This site poses a mixed chemical problem. On the target, the galactitol-specific IIB component of a phosphotransferase system from the Terrabacteria group, a glycine-rich loop runs into a helix, and exposed methionine, leucine and phenylalanine side chains lie among polar and charged ones. A minibinder, here of 64 residues, has to cover the greasy surface while repaying any polar group it strips of water.

Target sequence: MKIVAVCGMGIGTSVLLKMNAEKVLQDLGIDADIEAADIGVARGAAQTAEIVLTSEELAPEIGDVPAEVIVIENFFDLDEIHKKLSAAVR

Starting binder: SPYEYEYSEEDFEKIVDAIIENDPENFEEEVEYIAKMMPPEQARLFKRIARRKAKENGLKLLKN

Computed backbone of the complex, before any changes:
Amino acid sequence: MKIVAVCGMGIGTSVLLKMNAEKVLQDLGIDADIEAADIGVARGAAQTAEIVLTSEELAPEIGDVPAEVIVIENFFDLDEIHKKLSAAVR
Amino acid sequence: SPYEYEYSEEDFEKIVDAIIENDPENFEEEVEYIAKMMPPEQARLFKRIARRKAKENGLKLLKN
């Protein structure tokens, strides 16, 4: 399973989102490859991903991609990430 | 919530290294933005690691 994490502020915030999502996936027992990307790279990376984790601001810029686009409102909220990822990967 | 997460120094180093490697021109702005998302004690540790890494890589962390 391939996941792309993207935030509009830059690569640092995308890496933060990746790290928190990795924690959640380990807790769920799910093996996935998460890539942190900035917006300039994200649309291309999303073409081969199954899930895109992004912010509300960037979701429209991802556009139509085959991946399921999930908006995370608070990147520090592991309960939010857990709930949304578990729903997407069931 | 059963999910509480405390960032280690290694976690902060990974974030800072990614910024330096991929977007050093925006280093200070990204560091400040990320630090605002944290509790004050974690923000101070994150900024200390960012300053150390900036010096090791020849960057200057500029503050207004």
């Amino acid at each position: 399973m391939k996941i792309v994490a993207v935030c509009g502020m830059g690569i640092g915030t995308s890496v933060l989102l990746k790290m928190n999502a990795e924690k959640v996936l380990q807790d769920l027992g799910i093996d996935a490859d998460i890539e942190a990307a900035d917006i300039g790279v994200a649309r291309g990376a999303a073409q081969t991903a199954e899930i895109v984790l992004t912010s509300e601001e960037l979701a429209p810029e991802i556009g139509d991609v085959p991946a399921e686009v999930i908006v995370i409102e608070n990147f520090f909220d592991l309960d939010e990430i857990h709930k949304k990822l578990s729903a997407a990967v069931r | 919530s059963p999910y509480e997460y405390e960032y280690s120094e290694e976690d902060f180093e990974k974030i800072v290294d990614a910024i330096i490697e991929n977007d050093p021109e925006n280093f200070e702005e990204e560091v400040e933005y990320i630090a605002k998302m944290m509790p004050p004690e974690q923000a101070r540790l994150f900024k200390r690691i960012a300053r150390r890494k900036a010096k090791e890589n020849g960057l200057k962390l500029l503050k207004n």

All structures and binding outcomes here are computational estimates, and none has been measured. Edits always refer to the binder.

## Round 1: P2L+Y7M

In the binder's N-terminal loop, P2 grazes target D79, while Y7 lies against target L16, M19, N20 and F76 and hydrogen-bonds to N20. The pair is favored by the calculation and becomes the running best. L2 contacts target H82 and makes a backbone hydrogen bond to D79, M7 settles on target L16 and F76, and binder E30 gains a bond to the target's T13 backbone. Removing proline frees a backbone NH, and flexible methionine may suit the hydrophobic patch, but neither edit can be credited alone.

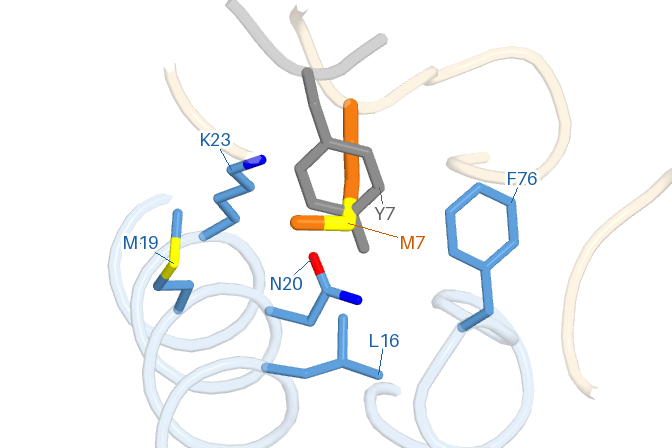
Y7M, with the old side chain gray, the new one orange, and target L16, M19, N20, K23 and F76 blue. Throughout, dashed lines are the polar contacts of just the one model drawn; some don't hold up in repeat predictions, and the text doesn't count them.

## Round 2: L2M

L2 now meets target H82 and bonds through its backbone to D79. Methionine is predicted to be harmless but no better, so leucine stays. M2 only brushes D79, and binder S1 loses its hydrogen bond to that aspartate, suggesting that these contacts are worth little.

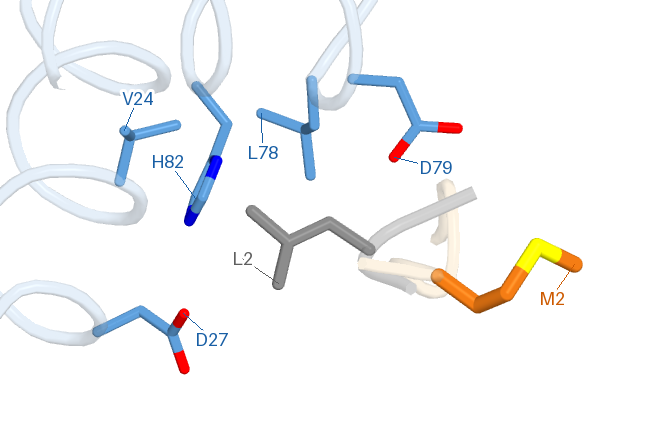
L2M near target D27, L78, D79 and H82.

## Round 3: E41A+K60V

Neither E41, in the third helix, nor K60, in the C-terminal tail, has a lasting target contact. The calculation is indifferent to the pair, which is dropped. Both replacements also stay clear of the target, probably explaining the tie.

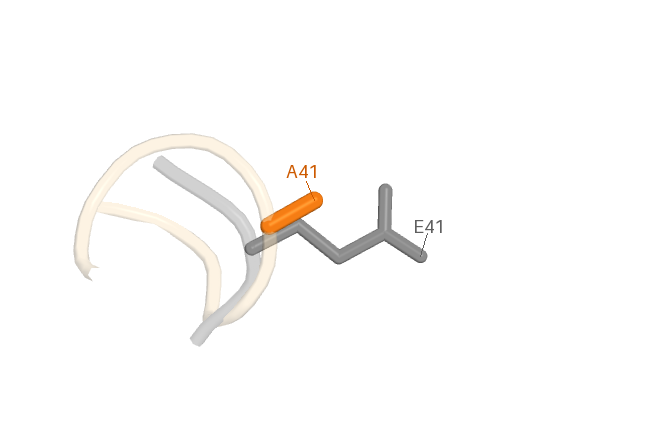
E41A, with no target residue close enough to draw.

## Round 4: L2F

An aromatic ring replaces the leucine that touches target D79 and H82. The prediction is essentially unchanged, and L2 is retained. F2 reaches target D27, L78 and H82, so broader coverage at this edge apparently buys nothing overall.

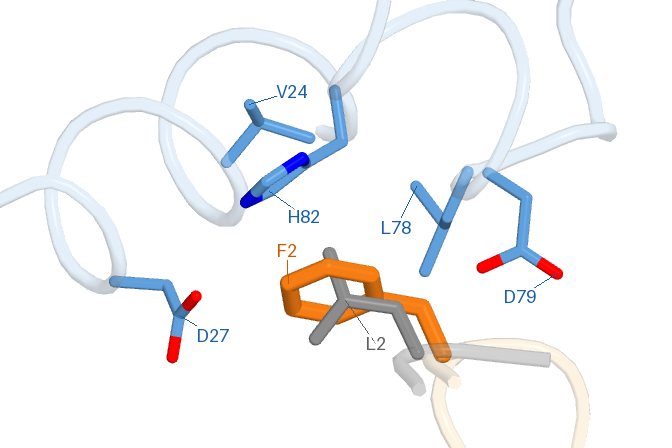
L2F near target D27, L78, D79 and H82.

## Round 5: S1Y+E30Q

S1 hydrogen-bonds to target D79. E30, in the second helix, nestles against target M9, G10, G12 and T13 and bonds to the backbone of I11, G12 and T13. Together the edits are predicted to be harmful and are discarded. Y1 merely skims D79, while Q30 keeps the G10 contact and the I11 and G12 bonds but loses T13. A neutral amide may suit the backbone NH groups at the start of this target helix less well than a carboxylate, though S1Y could share the blame.

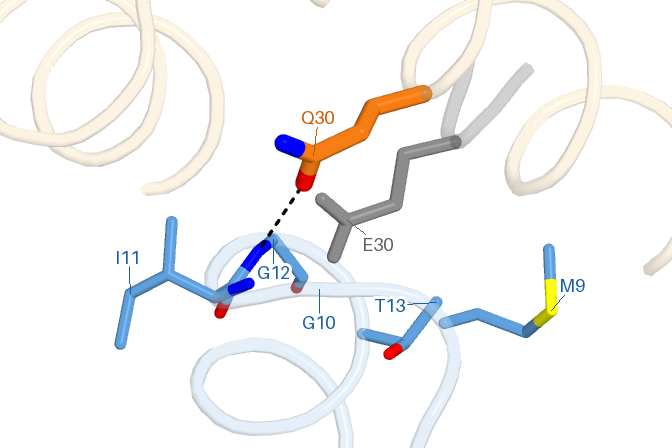
E30Q beside target M9, G10, I11, G12 and T13.

## Round 6: M38D

M38, just beyond the second helix, rests on target F76. The calculation strongly disfavors aspartate, so methionine remains. The variant has no reliable binding pose from which to read contacts. Plausibly, a short, charged side chain cannot cover the ring and would be costly to bury.

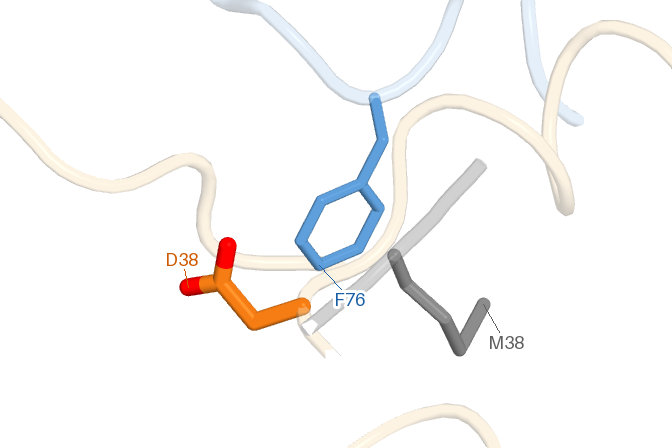
M38D by target F76, with the variant laid onto the earlier design's pose.

## Round 7: N22F+E30L

N22, at the end of the first helix, lightly touches target I11, and E30 bonds to the target backbone from I11 to T13. This combination is predicted to be very harmful and is set aside. The binder can no longer be placed with confidence. Leucine's side chain cannot accept hydrogen bonds, a likely cause, although the bulk of F22 may contribute.

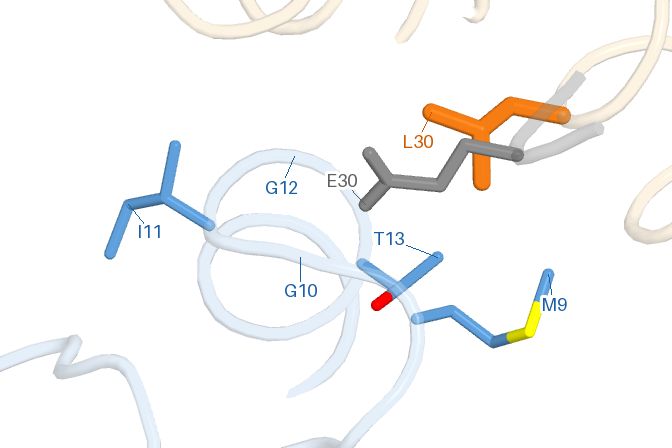
E30L beside target M9, G10, I11, G12 and T13.

## Round 8: L2K

Lysine takes the place of L2, next to target D79 and H82. The calculation registers no real difference, and the running best stands. Despite the nearby acid, K2 finds no steady partner, and binder S1 loses its bond to D79. Position 2 seems tolerant of quite different chemistries.

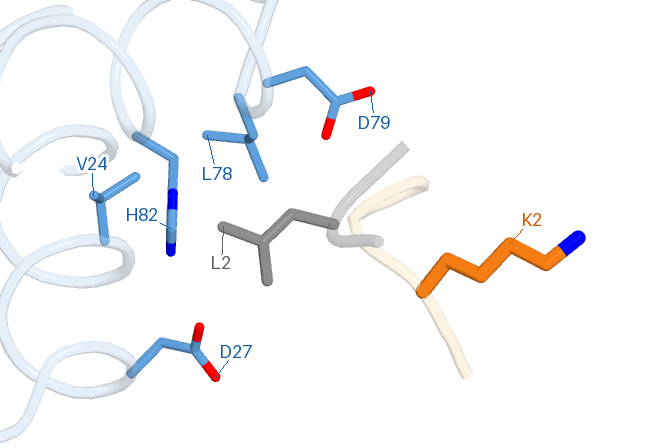
L2K near target D27, L78, D79 and H82.

## Round 9: D11W

D11, in the first helix, touches target M19 and forms a salt bridge with K23. Tryptophan is disfavored by the calculation and is not kept. W11 still meets M19 but cannot form the bridge, while binder M7 loses contact with target L16 and E30 fits less closely against target G12. The large ring may disturb the surrounding fit.

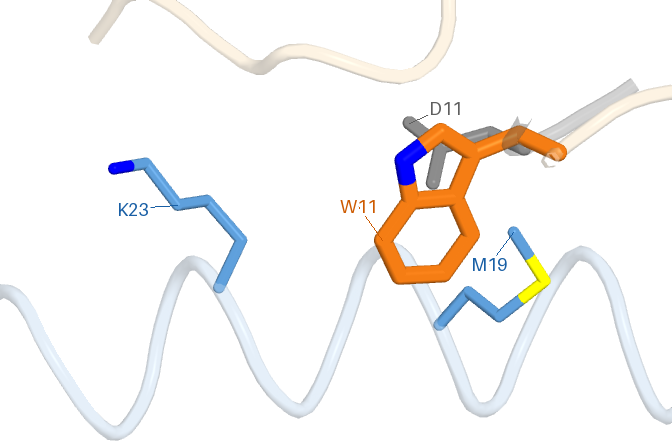
D11W beside target M19 and K23.

## Round 10: E30S

This edit shortens the glutamate that lies along target M9 to T13 and bonds to the backbone there. Serine is predicted to be harmful, so E30 stays. S30 makes only a glancing contact with M9. Although polar, it is uncharged and presumably too short to reach the backbone.

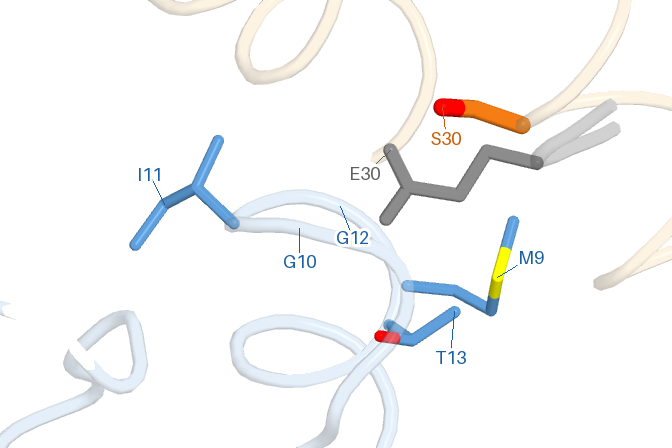
E30S beside target M9, G10, I11, G12 and T13.

## Round 11: A18L

From the first helix, A18 just reaches target I11 and V15. Leucine comes out neutral in the calculation and is not adopted. L18 sits more firmly against V15, but binder E30 loses its bond to the target's I11 backbone, so gain and loss may cancel.

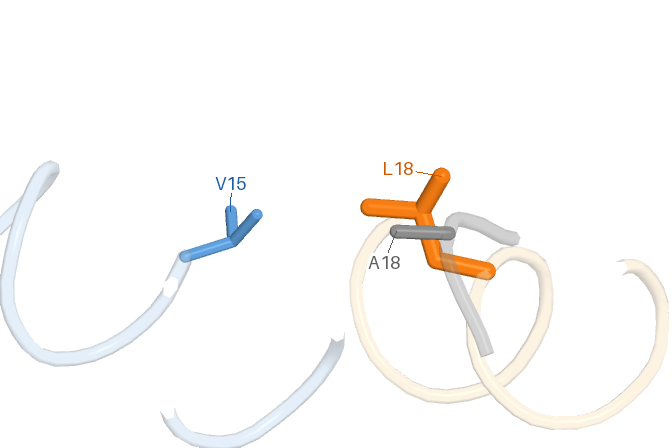
A18L beside target V15.

## Round 12: E30V

A branched hydrophobic side chain replaces E30, the partner of the target's I11 to T13 backbone. The calculation disfavors the edit, and glutamate remains. V30 only brushes target M9 and T13. Binder I34 picks up target F76, but I15 and I19 lose target G12, suggesting that the glutamate's hydrogen bonds also help seat the first helix.

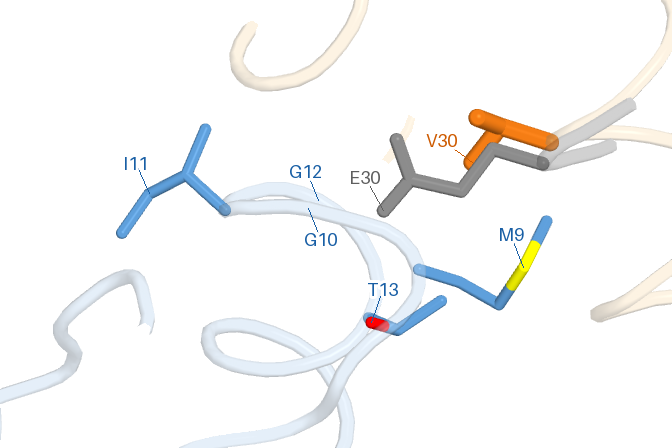
E30V beside target M9, G10, I11, G12 and T13.

## Round 13: Y5N

Y5, in the N-terminal loop, leans on target K23 and L78 and hydrogen-bonds to K23. Asparagine is predicted to be helpful and joins the running best. N5 bonds to target N20 and the F76 backbone while touching F76 and L78. Its compact amide, both donor and acceptor, probably satisfies polar groups that the long tyrosine could not.

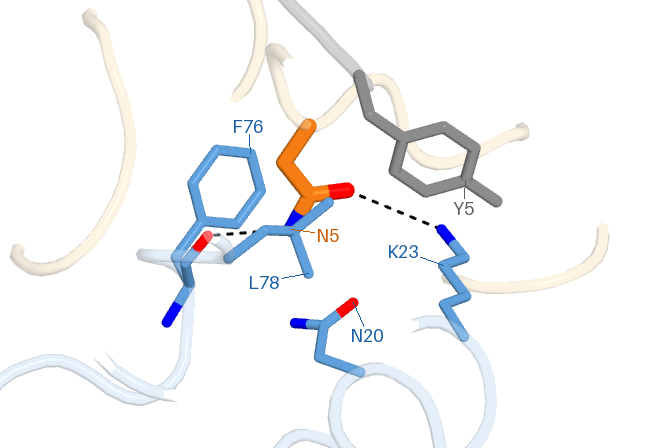
Y5N among target N20, K23, F76 and L78.

## Round 14: K14I

K14, in the first helix, lies against target M19. The calculation favors isoleucine, which is carried forward. I14 keeps that contact, while binder M7 gains target M19 and binder I34 gains target L16. A better-knit hydrophobic cluster seems to outweigh the loss of binder S1's bond to target D79 and binder D11's salt bridge with target K23.

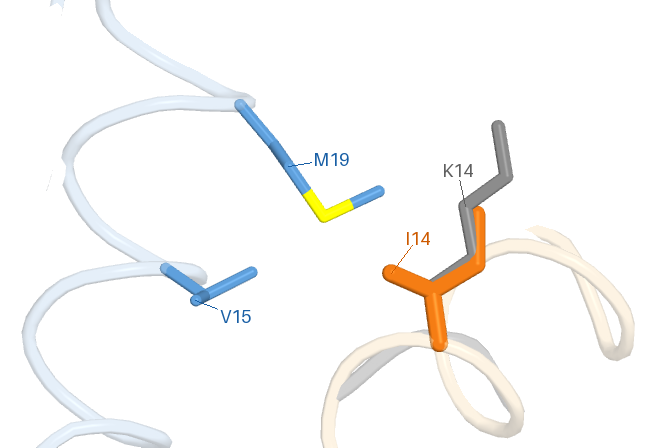
K14I beside target V15 and M19.

## Round 15: N64Q

The C-terminal N64 has no regular contact with the target. Glutamine leaves the prediction about where it was and is not taken up. Q64 makes no steady contact either, so its extra methylene presumably goes unused.

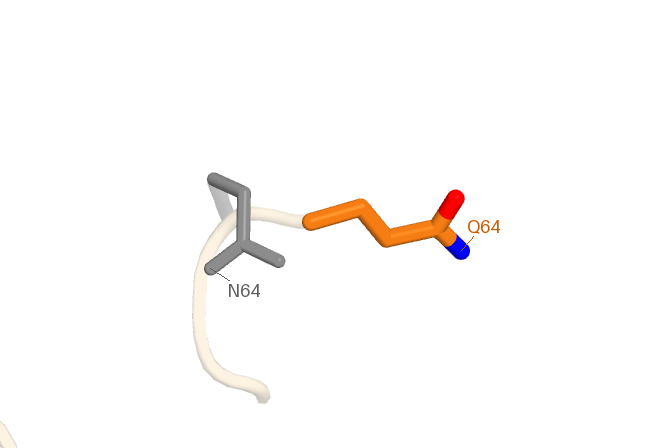
N64Q, with no target residue close enough to draw.

## Round 16: S1W

In the running best, S1 no longer holds any steady target contact. Tryptophan here is strongly disfavored by the calculation, and serine stays. W1 finds no partner either. Binder D11 regains its bridge to target K23, but N5 loses its bonds to target N20, K23 and the F76 backbone. Those losses may account for the penalty, though the contacts do not show how W1 causes them.

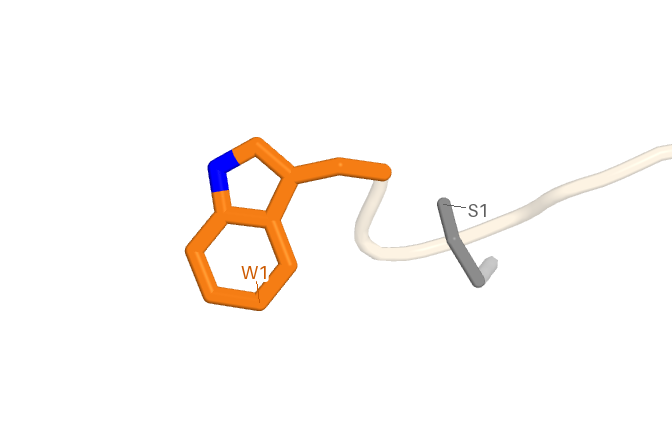
S1W, with the old binder laid onto the new pose and no target residue close enough to draw.

## What this target wants

The best design overall carries P2L+Y5N+Y7M+K14I. Its modelled interface is confident, and it is strongly favored over the start by the calculation.

Final binder: SLYENEMSEEDFEIIVDAIIENDPENFEEEVEYIAKMMPPEQARLFKRIARRKAKENGLKLLKN

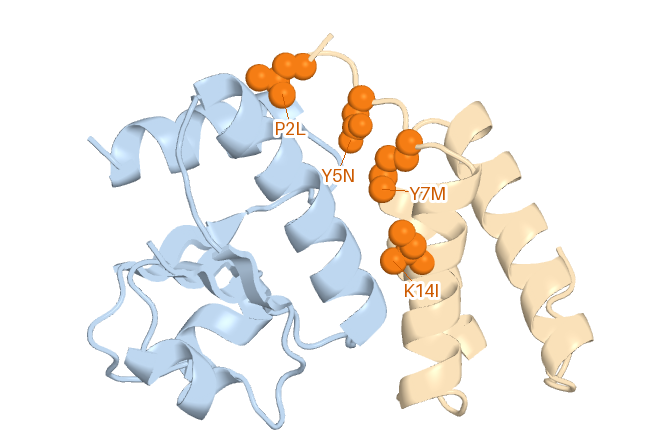
The final complex, with the target pale blue, the binder pale orange and side chains that differ from the start as orange spheres.

The predictions favor two polar anchors flanking a hydrophobic center. One is glutamate at binder position 30, bonded to the target backbone around G12 and T13. The other is asparagine at position 5, linking target N20, K23 and the F76 backbone. Between them, the favored design covers target L16, M19 and F76 with nonpolar side chains at binder positions 7, 14, 15, 34 and 38. Of these, only 14 and 38 are tested singly.

The predictions argue against shortening E30 or making it hydrophobic, against aspartate at position 38, and against tryptophan at 1 or 11. The edits tried at 18, 41, 60 and 64 change little, as do the swaps for leucine at 2. Extra contact alone brings no reliable predicted gain, so the calculation appears to reward a close fit that leaves both anchors intact.